Shaping a minibinder against a histidine kinase

The target was a histidine kinase from Acidobacteriota, possibly a single domain of it: METTPDLTLPDLALPDLTTQCLIHDLNNIFQILMEAADLLSDDPRWESLSATIFRSIERGRDITLSMQAANHGSAPLETVLDKAVTFVQDSVAMHHGPKIGFACDIEPGIVLHHPWGWERVLLNLFLNSVHAMPRGGTISVRARRTDREFEMVVADDGLGIAPDLLPRIFQPNSSTRIGGGLGLHIVNSIVKSEDGTVSAANRETGGAEFTITIPTDSAISRASA

The starting binder had 63 residues: MSDSDDDERTKRNVELAKKLITAAQERLRKMLEKDKLSDNAVGEIEALLSELEEIKEELDANA

Predicted complex (target, then binder):
Amino acid sequence: METTPDLTLPDLALPDLTTQCLIHDLNNIFQILMEAADLLSDDPRWESLSATIFRSIERGRDITLSMQAANHGSAPLETVLDKAVTFVQDSVAMHHGPKIGFACDIEPGIVLHHPWGWERVLLNLFLNSVHAMPRGGTISVRARRTDREFEMVVADDGLGIAPDLLPRIFQPNSSTRIGGGLGLHIVNSIVKSEDGTVSAANRETGGAEFTITIPTDSAISRASA
Amino acid sequence: MSDSDDDERTKRNVELAKKLITAAQERLRKMLEKDKLSDNAVGEIEALLSELEEIKEELDANA
Repeated sequence: METTPDLTLPDLALPDLTTQCLIHDLNNIFQILMEAADLLSDDPRWESLSATIFRSIERGRDITLSMQAANHGSAPLETVLDKAVTFVQDSVAMHHGPKIGFACDIEPGIVLHHPWGWERVLLNLFLNSVHAMPRGGTISVRARRTDREFEMVVADDGLGIAPDLLPRIFQPNSSTRIGGGLGLHIVNSIVKSEDGTVSAANRETGGAEFTITIPTDSAISRASA
Repeated sequence: MSDSDDDERTKRNVELAKKLITAAQERLRKMLEKDKLSDNAVGEIEALLSELEEIKEELDANA
């Protein structure tokens, strides 16, 4: 149980940071199980067990829905971004991966009304970039808000996206990433649920760039998430 | 024979699926070690662990 004895503000007024991390972990576990079910679905002898795995994933979604219900609060983009950055750097260090730097240029005052969805967006984009930088590199994040829209650009200096994959990169099963084949599809789904768009391009100087735009009037999300 | 090739691919797919399920179980067990999971979340994670173990046992029994 957390109390207030140290009187510091490093919890940074963010409710349920631990809950958001647990939701992320569960979603990654579900992706692993979906891959297992896919392996079994190709053979009629195992179709029933494959279906059982999918039902087990649906039960697991009840866990995440319960956790999401407790995490309805708004959060500053800077805070959501910092958590995603920290998680990725810790994950890379745990697996002895190459050093990944982050360069963030975020307009102050942007508030996210559904921060868990944005955590998933950021984590999936970042992990995609990490896999594209096998020797390390830098992920840059720029975010701006106008009267009409919020724009966020996530770019890396990695290997880029194969040209024949670009037109379908956001479709299910289009990823070649080991252990997480649905990440960019999930990004597209979350962004669309906010009435936005996401696009991808290769940078002229090398690496990939993902651009997200969402309509806004001072709050980025809608209640339908 | 075509049946022999399908059996070998099926054996590889079953073994890989079991490894993925085991990896998922290990991550779920680490979640149970984390502080401050609700009793409901603990119960649901434990139920999922048990279901996954049963699936692996069924794969072994029918492989």

The site was a largely hydrophobic, helical surface of the target, running from L22 through I29 and A36 to W46, and back past I53 to I63. Charged residues such as D43, R45 and R59 lined its edge, and the binder laid two helices across it. Every structure and every conclusion about binding here was computed, not measured. Each mutant was built on the best design so far, the incumbent, and compared with it.

We began with T10S and M31I in the binder's first helix. T10 touched and hydrogen-bonded to the target's D43, while M31 lay against its L22 and L26. The modelled interface improved, and this mutant became the incumbent. S10 kept the hydrogen bond and I31 kept both leucines, although the binder's E44 lost a salt bridge to the target's R59. The contacts did not explain the gain.

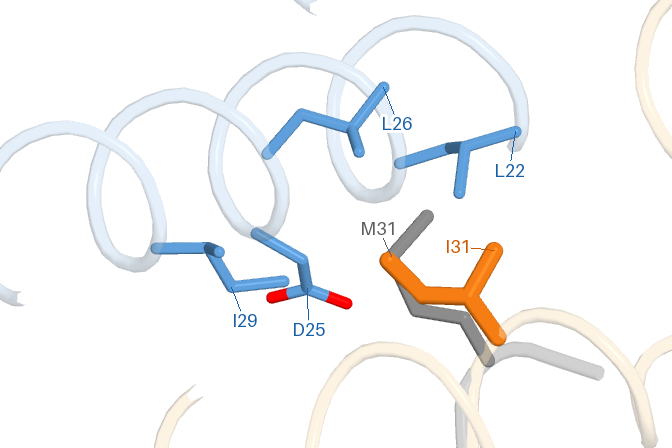
M31I beside the target's L22, D25, L26 and I29, with the old side chain gray, the new one orange and target residues blue. Each close-up shows one of several predicted models, with close polar atoms joined by dashes; the text counts only contacts that most of the models share.

Next came L37F in the binder's loop and E44I in its second helix. L37 grazed the target's L22 and M67, and E44 rested on its I63. The pair was predicted to be harmless but no help, so the incumbent stayed. F37 reached the target's L22, L26, I63 and M67, and I44 added R59. Evidently, more contact alone was not enough.

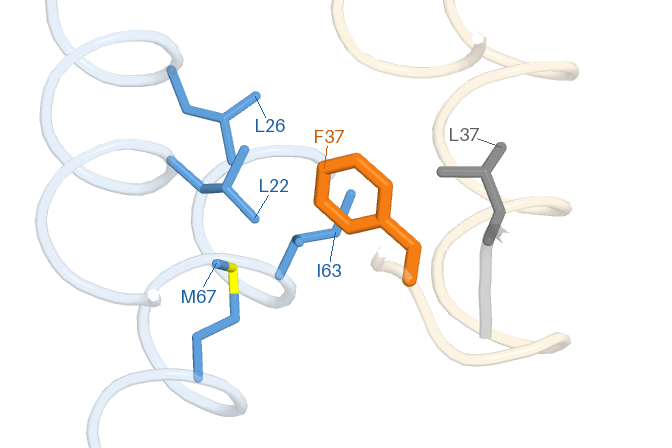
L37F with the target's L22, L26, I63 and M67.

L16V and L20I altered first-helix leucines, one brushing the target's L39, the other lying across its I32, E35 and A36. The calculation showed no preference, and neither was kept. V16 settled against L39 while I20 let go of E35, suggesting some tolerance for similar aliphatic shapes.

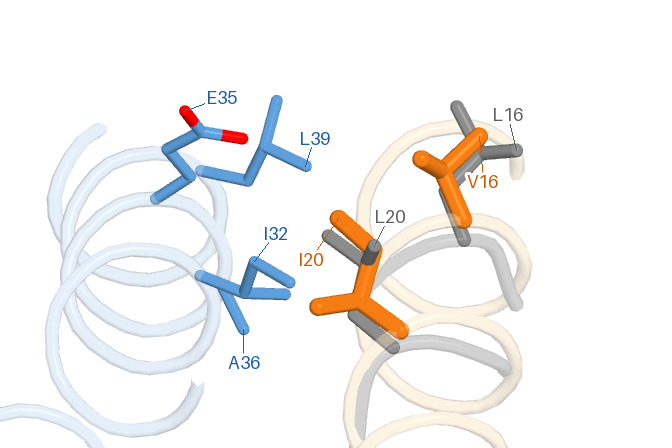
L20I and L16V with the target's I32, E35, A36 and L39.

Near the binder's C-terminus we tried E58L and N62W, where the original residues touched the target's L49 and W46, respectively. The result was a predicted loss. L58 stayed on L49 and W62 spread over R45 and W46, but the binder's R9 lost its salt bridge to the target's D42. Perhaps this edge offered little reward for hydrophobic bulk.

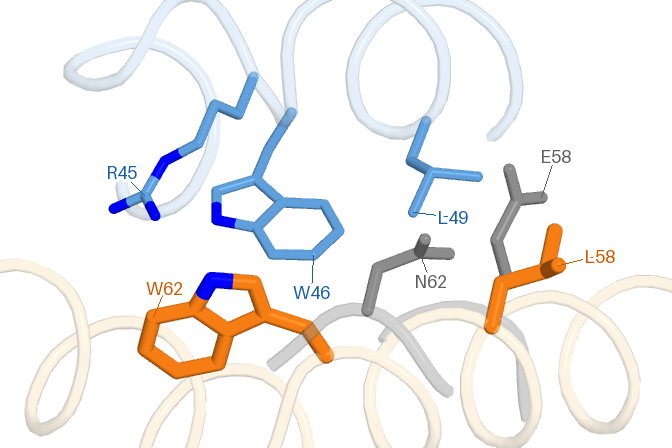
E58L and N62W with the target's R45, W46 and L49.

Another mutant combined R9E, L28I, E44L and I55K. R9 paired with the target's D42, L28 touched its I29, E44 its I63, and I55 its L49, T52 and I53. The calculation strongly disfavored it and could not place the binder reliably. A lysine in a hydrophobic patch and an acid facing D42 were both plausible causes.

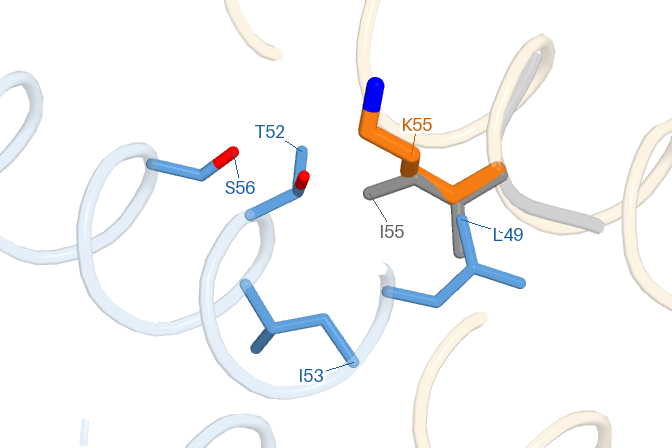
I55K overlaid with the target's L49, T52, I53 and S56.

I45V and L59Y both fell in the second helix. I45 only skimmed the target's I63, whereas L59 nestled among its L40, W46 and L49. The modelled interface deteriorated sharply, leaving no trustworthy binding arrangement. Tyrosine may have been too large and polar for that pocket, though it was not tested alone.

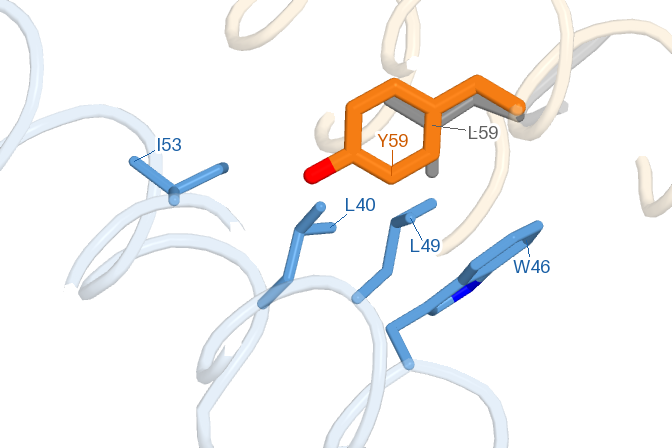
L59Y with the target's L40, W46, L49 and I53.

Then came V14A, at a valine touching the target's W46, and E44F, at the glutamate on its I63. This combination was computed to be favorable and became the incumbent. A14 only brushed the target's L40 and W46, and the binder's R9 lost its salt bridge, but F44 covered the target's F30, R59, G60 and I63. Glycine has no side chain, so G60 probably left room for a ring, which reached further than isoleucine had. The smaller residue 14 may also have contributed.

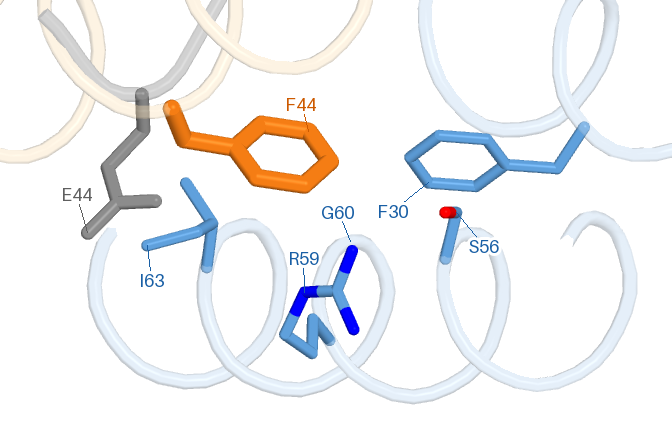
E44F with the target's F30, S56, R59, G60 and I63.

A17G and E58S trimmed two side chains, the first fitted against the target's A36, L39 and L40, the second against its L49. They were predicted to be harmful. S58 still reached L49, but G17 made only faint contact with A36 and L39. Losing the methyl group probably left a gap, and glycine also tends to destabilize helices.

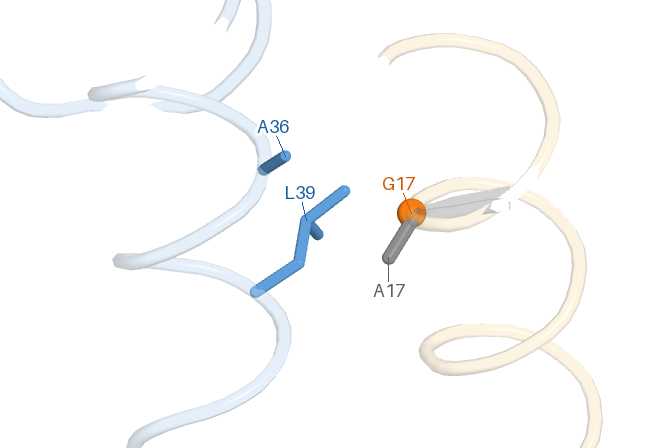
A17G with the target's A36 and L39.

We turned to E51L and L52A. The binder's E51 touched the target's T52, hydrogen-bonded to its S56 and formed a salt bridge with its R59, while the binder's L52 lay on the target's L33. Here the modelled interface deteriorated. L51 retained only T52, and A52 made no lasting contact. Either the lost polar bonds or the lost packing could have been responsible.

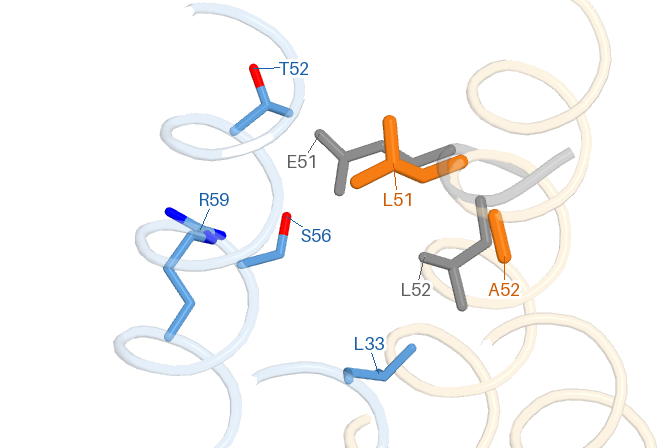
E51L and L52A with the target's L33, T52, S56 and R59.

D7E and S38G involved an aspartate just within reach of the target's R45 and a loop serine with no stable partner. The prediction was essentially unchanged, and the incumbent remained. The longer E7 formed a salt bridge with R45, and G38 stayed clear of the target. Such peripheral charge pairs may be worth little, since water competes for them.

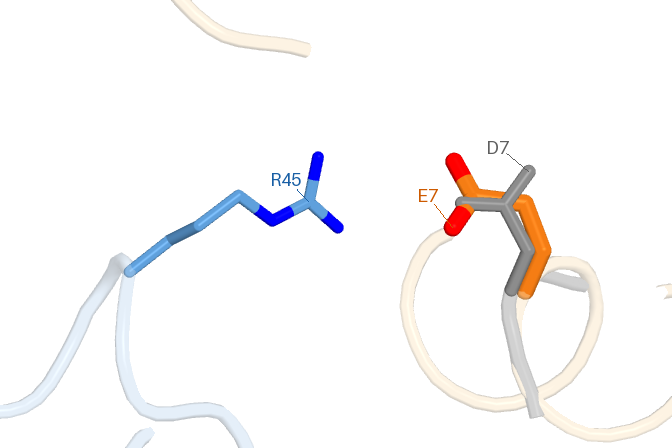
D7E with the target's R45.

In the mutant carrying I31A and S38I, the changes fell on the isoleucine against the target's L22 and L26 and on that same free serine. It was disfavored by the calculation. I38 found the target's L22 and M67, but A31 left L26 and scarcely reached L22. The new loop contacts apparently could not replace a large side chain at position 31.

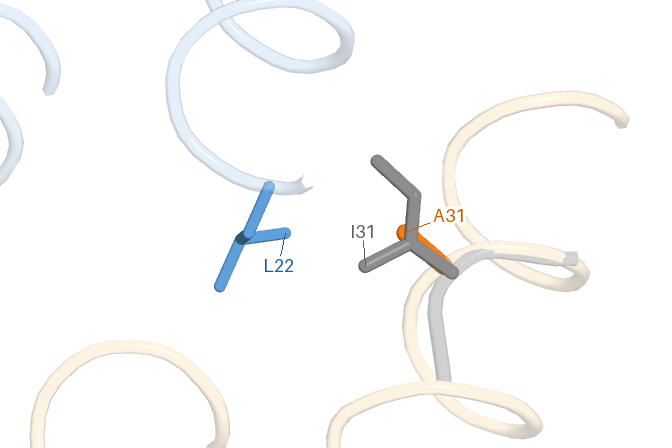
I31A with the target's L22.

N13A, S38N, I55P and E58N came together. N13 touched the target's L39, S38 had no steady partner, I55 met the target's L49, T52 and I53, and E58 its L49. A large predicted loss followed. A13 and N58 kept their neighbors and N38 gained none, but P55 lost I53 and contacts shifted elsewhere. Proline lacks the backbone hydrogen a helix needs, making distortion a likely cause.

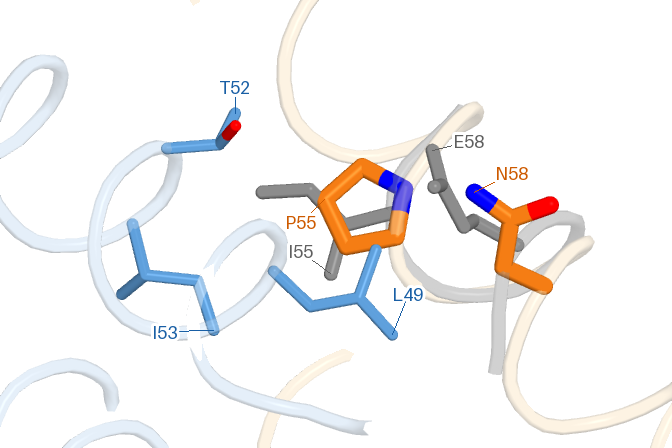
I55P and E58N with the target's L49, T52 and I53.

A17D and I31D placed aspartates where the binder had met the target's A36, L39 and L40, and its L22 and L26. They were computed to be highly unfavorable, and no dependable complex emerged. Burying charges against hydrophobic side chains probably cost too much lost hydration.

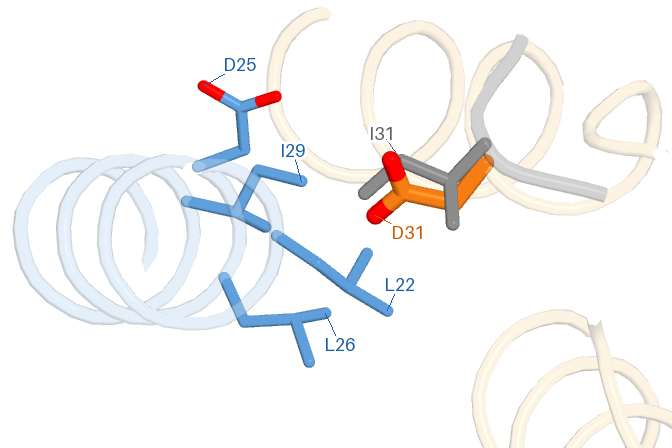
I31D overlaid with the target's L22, D25, L26 and I29.

We also tried D39R, N40L, N62L and A63F. The binder's D39 had no steady contact, and its N40 and A63 grazed the target's I63 and W46, respectively. N62 touched W46 and made a backbone hydrogen bond with the target's R45. The set was predicted to be harmful. L62 kept W46 but lost that bond, and the others gained nothing, so the added hydrophobic surface may have gone largely unburied.

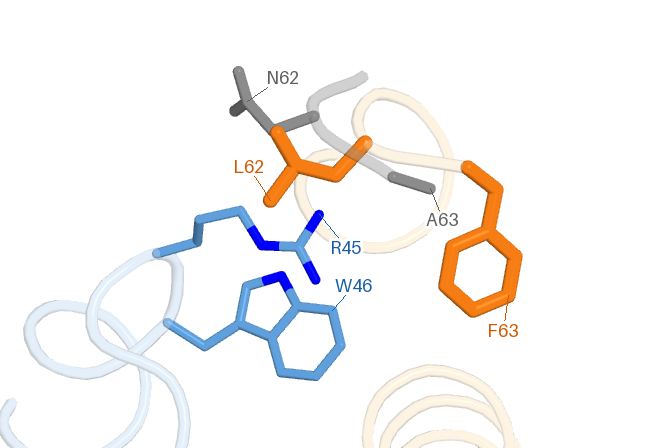
N62L and A63F with the target's R45 and W46.

Another mutant carried A23K, D35Y, A41V and A47D. Of the old residues, only A41 had any contact to speak of, a light one with the target's I63. This brought a predicted gain and a new incumbent. Y35, in the binder's loop, lay against the target's T18, C21, L22 and D25, hydrogen-bonding to D25 and the backbone of C21. K23 reached the target's I32 and V41 its M67, while D47 stayed free. Tyrosine, offering both a ring and a hydroxyl, was the likeliest contributor, though no mutant isolated it.

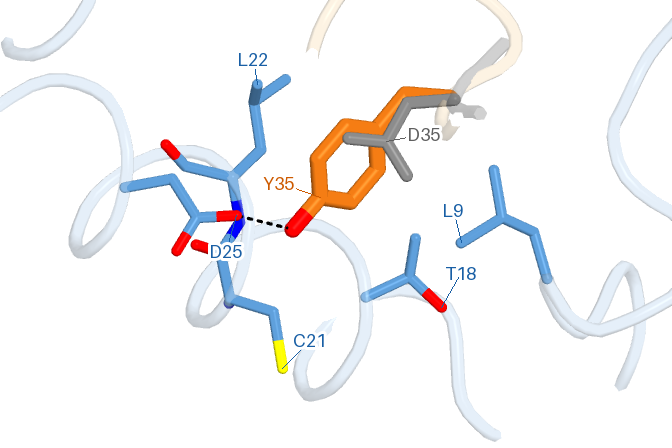
D35Y with the target's L9, T18, C21, L22 and D25.

That mutant was the best overall, with a confidently modelled interface and a large predicted gain over the start. It carried T10S, V14A, A23K, M31I, D35Y, A41V, E44F and A47D: MSDSDDDERSKRNAELAKKLITKAQERLRKILEKYKLSDNVVGFIEDLLSELEEIKEELDANA

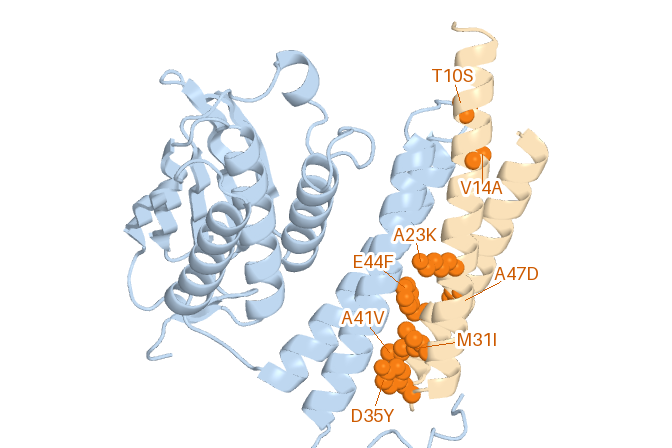
The final complex, with the target pale blue, the binder pale orange and side chains that differ from the start shown as orange spheres.

Since changes always came in groups, the lessons for single positions remained inferences. The predictions favored a hydrophobic core, with a small alanine at binder position 17 against the target's A36, L39 and L40, and larger aliphatic side chains at 31, 52, 55 and 59 against its L22, L26, L33, I53 and L49. They favored extending that core with phenylalanine at 44, over the target's F30 and G60, and tyrosine at 35, beside its C21 and D25. At the rim, they favored keeping the binder's E51 for the target's S56 and R59, and its N62 near R45. They argued against charges in the core, glycine or proline within the helices, shrinking positions 31 and 52, tyrosine at 59, and extra hydrophobic bulk at the binder's C-terminus.